The target is a DUF1748-domain-containing protein from Ascomycota.

Target sequence: MSFGKIVHISFDLILVSSVLAGIRRSTGLTIKTNMFDKDTEMFIDKYLSLGNWVMDQSIAFMTTSKYFERRRI

Starting minibinder: HIIAEIEATQEGVEESLEEAEAIADSPASKGTVANLKSTAKRHRSRVEEAKEEGEGPENMFELKLPLFNGMMLYMAIEALKAAVKLKNN

Computed backbone of the complex, before any changes:
Amino acid sequence: MSFGKIVHISFDLILVSSVLAGIRRSTGLTIKTNMFDKDTEMFIDKYLSLGNWVMDQSIAFMTTSKYFERRRI
Amino acid sequence: HIIAEIEATQEGVEESLEEAEAIADSPASKGTVANLKSTAKRHRSRVEEAKEEGEGPENMFELKLPLFNGMMLYMAIEALKAAVKLKNN
């Protein structure tokens, strides 16, 4: 597998994880991880944590940038 | 076989995405659908490449990543549909 293919699929995995984090933050809805075995549950939990981490880092970066503003939701 | 699982996942993704696109009614949900639609197109391309490459011991890892990506993509689309339906009540 070429390096470029790994980078591209990794980017897609991060995007999907970020969408799941956004839905969780907006509605509280998330994957029921208890319907999988223990090893799969742990892996999915780490994957969801990745999306949450990406969201937090993006927010921190945007908060310090002069190109972004807080708007009423 | 893993290739068959990858194809089945992509078919599920495409069907689920079609429903999500039909019910999305806010700028946020429409934007999320557009993001997931682009991701699904890239996943379809990976599925077609996998069918050409075939299944073998040397490429099993190369097939597990797309399988996981497809499963998580499906779950994200289902979550979006549930969130849209919740807000429409």

All structures and outcomes here are computed predictions, so experiments might tell a different story.

## Round 1: Leucine at 35

What happens with N35->L, which replaces an asparagine on the binder's second helix that only grazes the target's L15 and V19? The design ranks better and becomes the current lead. The leucine rests against L15, probably because a nonpolar side chain suits that greasy neighbor better than an amide does.

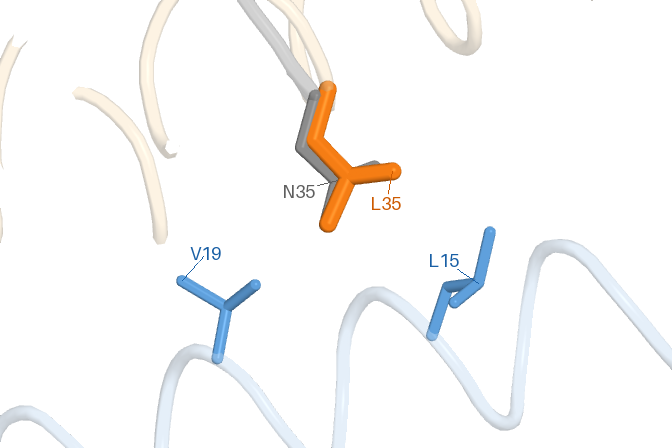
N35->L, with the old side chain in gray, the new one in orange and target residues L15 and V19 in blue. Throughout, dashed lines are the polar contacts of just the one model drawn; some don't hold up in repeat predictions, and the text doesn't count them.

## Round 2: Tyrosine at 46

On the same helix, R46 forms a salt bridge with the target's D12, leans on its I9 and hydrogen-bonds to its H8 backbone. How does R46->Y fare? It underperforms in silico, so arginine stays. Tyrosine keeps the I9 contact but offers D12 only a hydrogen bond, likely a poor substitute for an opposite charge. The binder's E53 and P66 also lose hold of target K5 and I9, respectively.

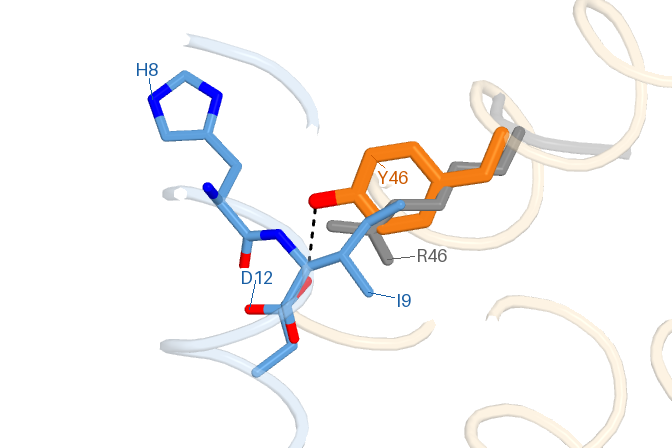
R46->Y beside target residues H8, I9 and D12.

## Round 3: Glycine at 69

N69, on the binder's third helix, lies against the target's I9 and L13. What does removing its side chain with N69->G do? The ranking hardly moves, and the current lead is kept. Glycine only brushes L13, which suggests that the asparagine's contacts add little.

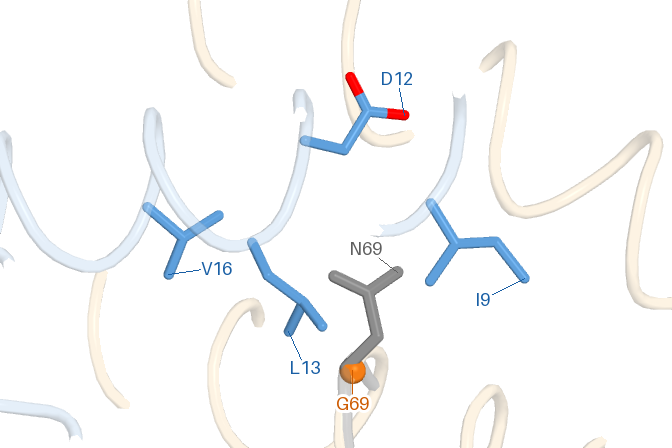
N69->G with target residues I9, D12, L13 and V16.

## Round 4: Alanine at 72

One turn along, the binder's M72 touches the target's I31 and Y47. What comes of M72->A? The design ranks far worse and is dropped. Alanine still meets Y47 but falls short of I31, so methionine's reach appears to matter.

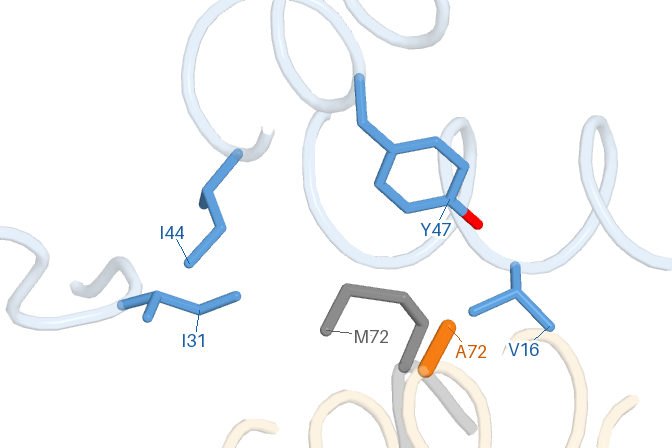
M72->A among target residues V16, I31, I44 and Y47.

## Round 5: Lysine at 42, tryptophan at 71

The binder's R42, on helix two, presses against target D12 and forms a salt bridge with it, while M71, on helix three, skims target F36. How do R42->K and M71->W do together? They rank worse, and neither is kept. Lysine retains the bridge without the close packing, and tryptophan still only skims F36. The lost packing may be the cost, but either replacement could be responsible.

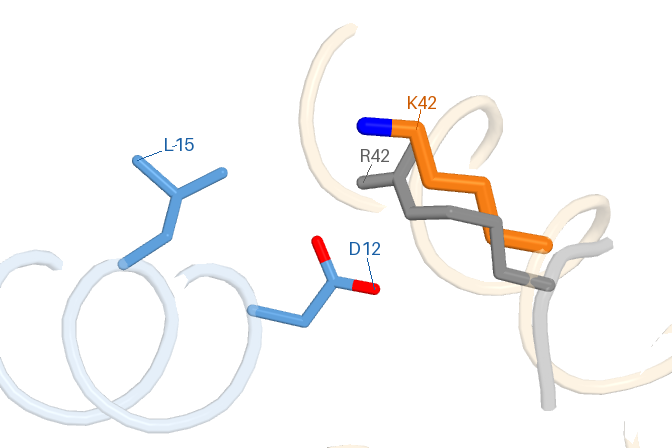
R42->K near target residues D12 and L15.

## Round 6: Isoleucine at 72, tyrosine at 82

What about M72->I with A82->Y, both on helix three? In the current lead, M72 contacts the target's I31 and Y47, and A82 just reaches its L29. The pair underperforms badly in silico and is discarded. No reliable bound arrangement emerges, so there are no contacts to explain the result or divide the blame.

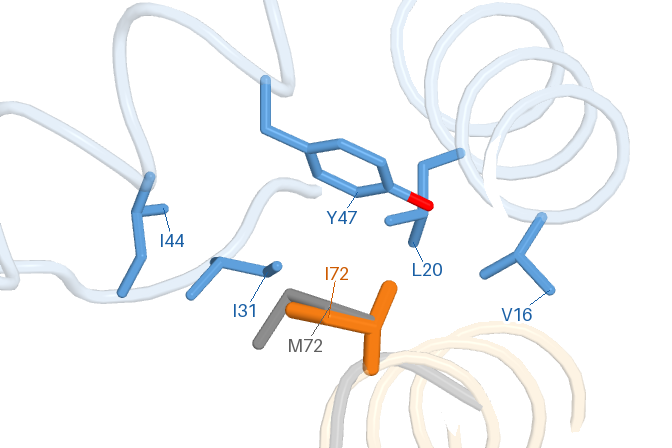
M72->I with target residues V16, L20, I31, I44 and Y47.

## Round 7: Leucine at 62

E62, on the binder's third helix, touches the target's M1 and hydrogen-bonds to its backbone. Does E62->L make a difference? Predicted binding is essentially unchanged, and glutamate stays. Leucine sits against M1 without the hydrogen bond, so that bond seems dispensable.

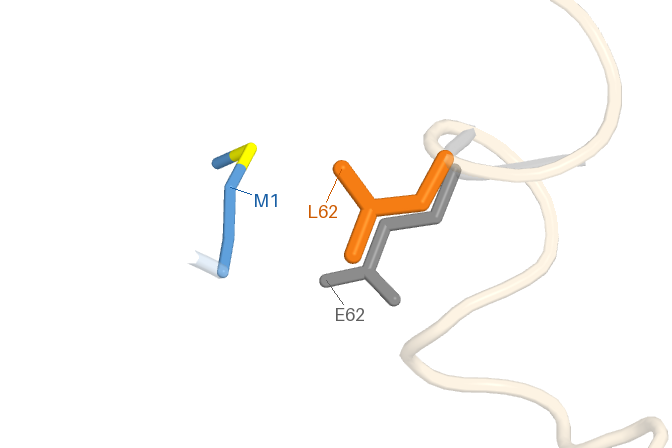
E62->L next to target residue M1.

## Round 8: Valine at 76

Farther along that helix, A76 nestles against the target's L20. What is the effect of A76->V? It is predicted to diminish binding, so alanine remains. Valine touches target V16 and V19 as well as L20, and those added contacts don't explain the loss. Its branched side chain may crowd a snug spot, and valine is generally less comfortable in a helix.

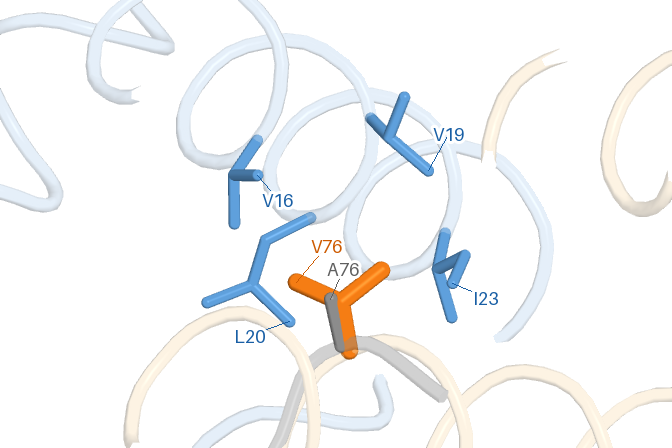
A76->V among target residues V16, V19, L20 and I23.

## Round 9: Alanine at 16, histidine at 69

The binder's S16, on helix one, has no lasting contact with the target, whereas N69 meets target I9 and L13. Where do S16->A and N69->H take the design? It outperforms the current lead in silico, and both replacements carry forward. Histidine keeps those neighbors and adds target D12. Its ring may fill the space better, while alanine may steady the first helix, but their effects can't be separated.

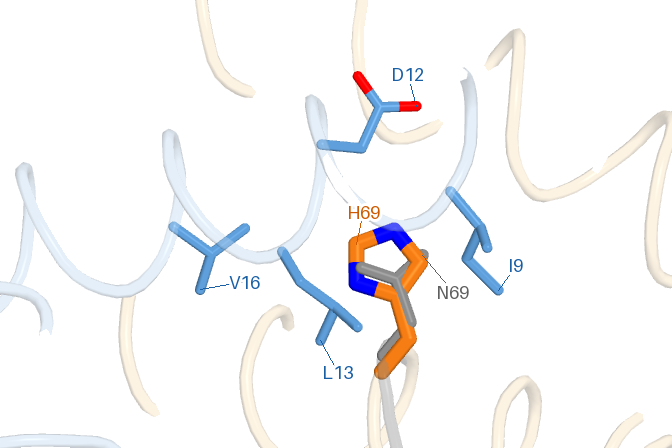
N69->H with target residues I9, D12, L13 and V16.

## Round 10: Tyrosine at 46 alongside H69

With H69 in place, R46 still engages the target's H8 backbone, I9 and D12. How does R46->Y do in this setting? Again it ranks worse and is set aside. Tyrosine keeps those partners, but the D12 salt bridge becomes a hydrogen bond. Binder K87 gains a hydrogen bond to target S26, while the binder's H69, M72 and L73 each lose some packing. The missing charge remains the likely cause.

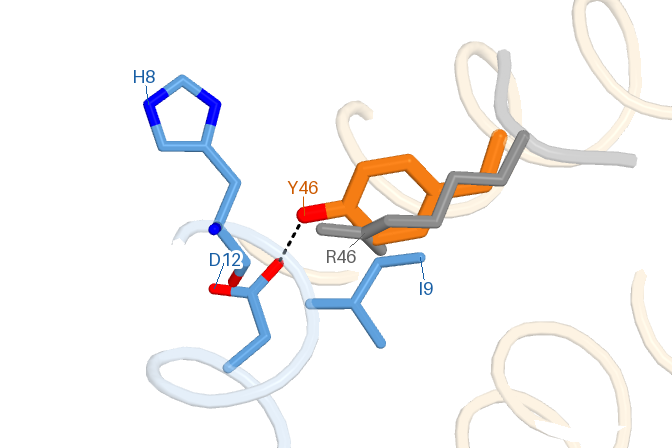
R46->Y facing target residues H8, I9 and D12.

## Round 11: Isoleucine at 39

T39, on the binder's second helix, rests on the target's D12. What does T39->I bring? The replacement is predicted to boost binding and joins the current lead. Isoleucine stays against D12 and extends to target L15 and V16. Exchanging a hydroxyl for more hydrocarbon plausibly lets it cover the nonpolar patch beside the aspartate.

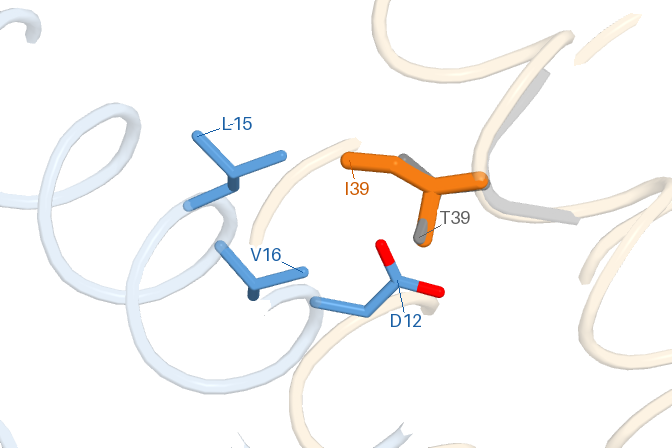
T39->I beside target residues D12, L15 and V16.

## Round 12: Lysine at 39, aspartate at 49

On helix two, I39 now covers the target's D12, L15 and V16, and E49 forms a salt bridge with its K5. What follows from I39->K plus E49->D? The design ranks far worse, and both are rejected. The prediction settles on no trustworthy placement of the binder. Lysine could put a charge against nonpolar residues, and aspartate could be too short for K5, but both ideas are conjecture.

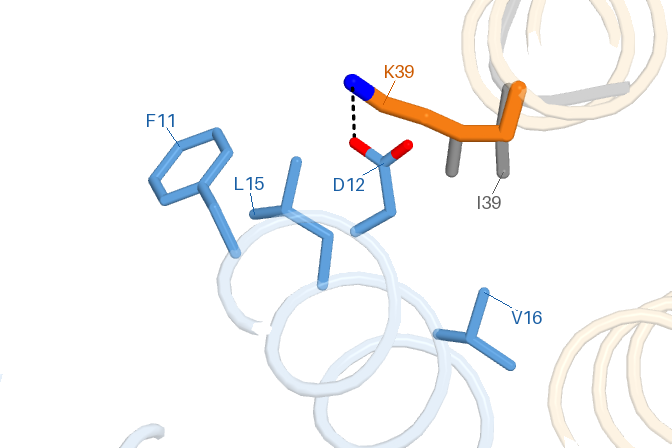
I39->K with target residues F11, D12, L15 and V16.

## Round 13: Glutamate at 46

How does the design respond to R46->E, at the arginine that touches target I9 and pairs with target D12? Predicted binding falls sharply, so R46 is retained. Glutamate still touches I9, but the salt bridge is gone, and the binder's E62, L65 and P66 lose contacts too. A negative side chain near D12 probably turns attraction into repulsion.

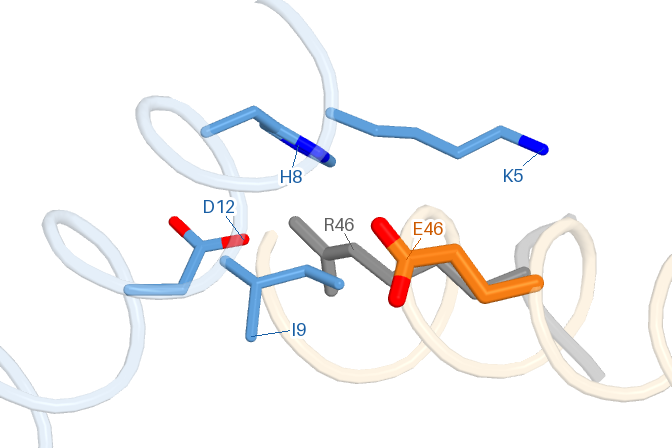
R46->E near target residues K5, H8, I9 and D12.

## Round 14: Tyrosine at 42

The binder's R42 supplies the other salt bridge to target D12. What does R42->Y do? It underperforms by a wide margin in silico and is not adopted. Tyrosine lies against target H8 instead. The binder's R46 also loses its bridge to D12 and ends up near the target's like-charged K5, which suggests that R42 helps hold the whole charged cluster in place.

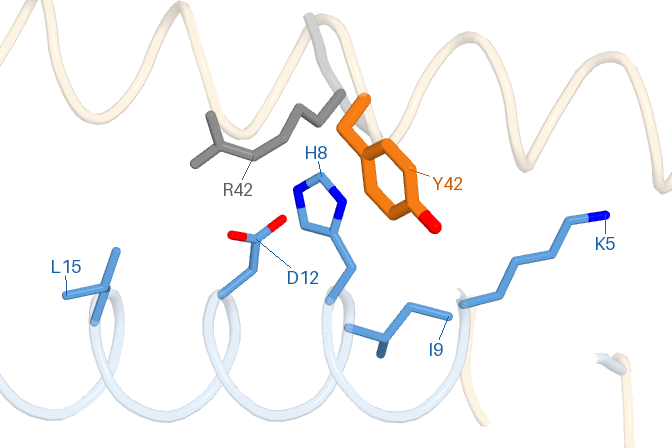
R42->Y with target residues K5, H8, I9, D12 and L15.

## Round 15: Isoleucine at 72 alone

In the current lead, M72 reaches the target's I31, I44 and Y47. How does M72->I fare on its own? It ranks far worse, leaving methionine in place. Isoleucine keeps Y47 but trades I31 and I44 for target V16 and L20, and the binder's E62, L65 and P66 lose packing. As with alanine, the likely problem is reach, which hydrophobicity alone doesn't supply.

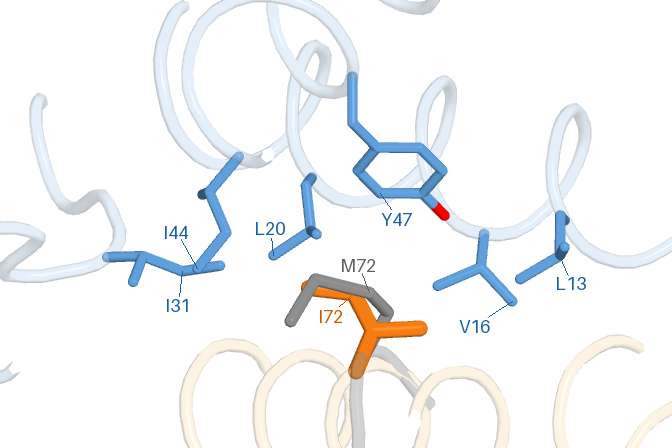
M72->I among target residues L13, V16, L20, I31, I44 and Y47.

## Round 16: Leucines at 66 and 69

On helix three, P66 sits against the target's I9, and H69 against its I9, D12 and L13. What happens with P66->L and H69->L? Together they are predicted to diminish binding greatly, and the current lead stands. L66 only grazes I9, while L69 keeps just D12 and L13. Binder E62 also shifts from target M1 to K5. A disturbed fit around I9 may be to blame, though neither replacement is tested alone.

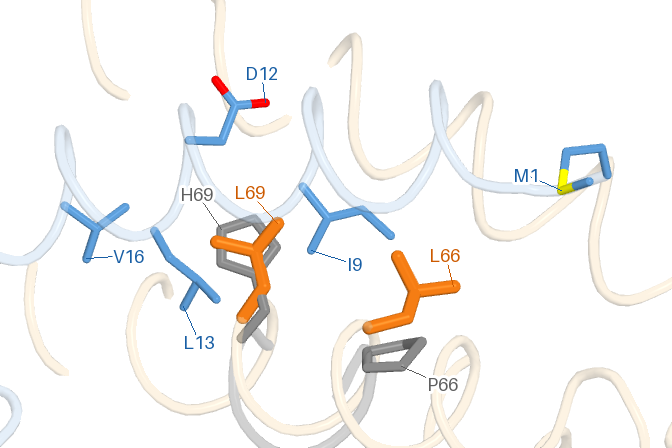
P66->L and H69->L with target residues M1, I9, D12, L13 and V16.

## Round 17: Asparagine at 46, tryptophan at 69

The binder's R46 and H69 both contact target I9 and D12, and H69 also meets target L13. What is the result of R46->N with H69->W? The design ranks far worse and is abandoned. No dependable complex is predicted, so its contacts are unknown. Losing the arginine's charge would fit the earlier rounds, and tryptophan's bulk might add to the trouble.

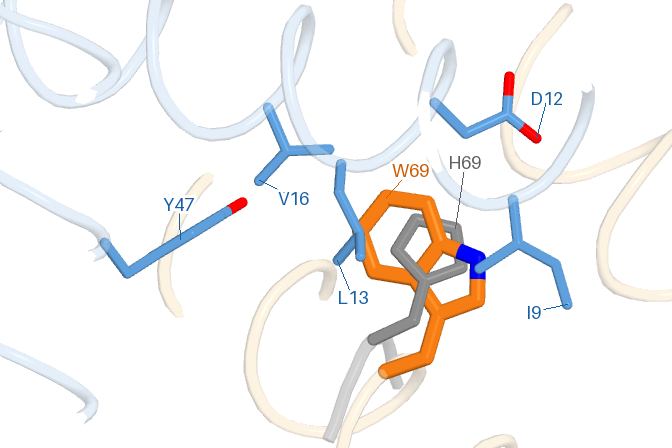
H69->W near target residues I9, D12, L13, V16 and Y47.

## Round 18: Tyrosine at 69, methionine at 80

H69 lies against the target's I9, D12 and L13, while L80, farther along helix three, lightly touches its I23. How do H69->Y and L80->M perform? They underperform heavily in silico, and neither is kept. Tyrosine hydrogen-bonds to D12 and keeps L13 but gives up I9, and methionine still only brushes I23. Binder E62 and L65 lose contacts as well. The larger ring may displace the helix, although the pairing leaves that uncertain.

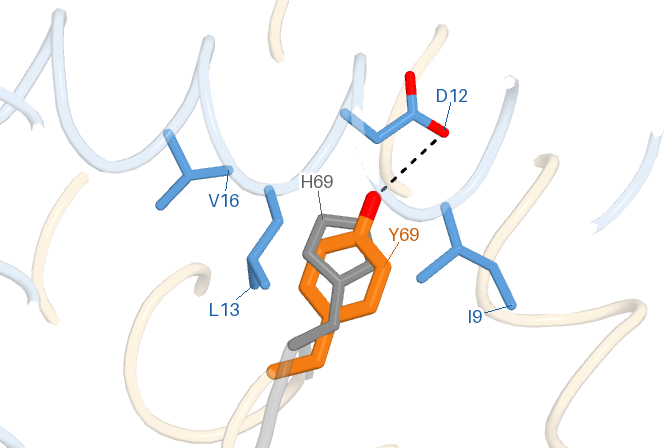
H69->Y beside target residues I9, D12, L13 and V16.

## What the predictions favor

The best design comes from round 11. It carries S16->A, N35->L, T39->I and N69->H, ranks far better than the start and has a confidently predicted interface.

Final sequence: HIIAEIEATQEGVEEALEEAEAIADSPASKGTVALLKSIAKRHRSRVEEAKEEGEGPENMFELKLPLFHGMMLYMAIEALKAAVKLKNN

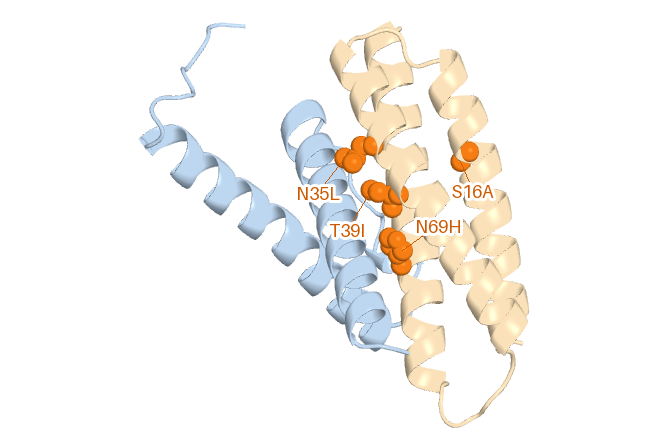
The final complex, with the target in pale blue, the binder in pale orange and side chains that differ from the start as orange spheres.

On the binder's second helix, the predictions favor arginines at 42 and 46, both paired with the target's D12, with E49 bridging to its K5. Nearby they favor nonpolar side chains: isoleucine at 39 to cover target L15 and V16, and leucine at 35, although that leucine is not among the final complex's main contacts.

On the third helix, they favor a long, flexible methionine at 72 to reach target I31, I44 and Y47, and a small alanine at 76 against target L20. P66 and H69 sit against target I9, though histidine's gain appears only together with S16->A. F68, M75 and A79 extend the binder's nonpolar face but are untested, and position 62 accepts either glutamate or leucine.

The predictions argue against neutral or acidic replacements for the two arginines, shorter or branched residues at 72, and valine at 76. Lysine at 39 and leucine, tryptophan or tyrosine at 69 also call for caution, though each appears only alongside another replacement.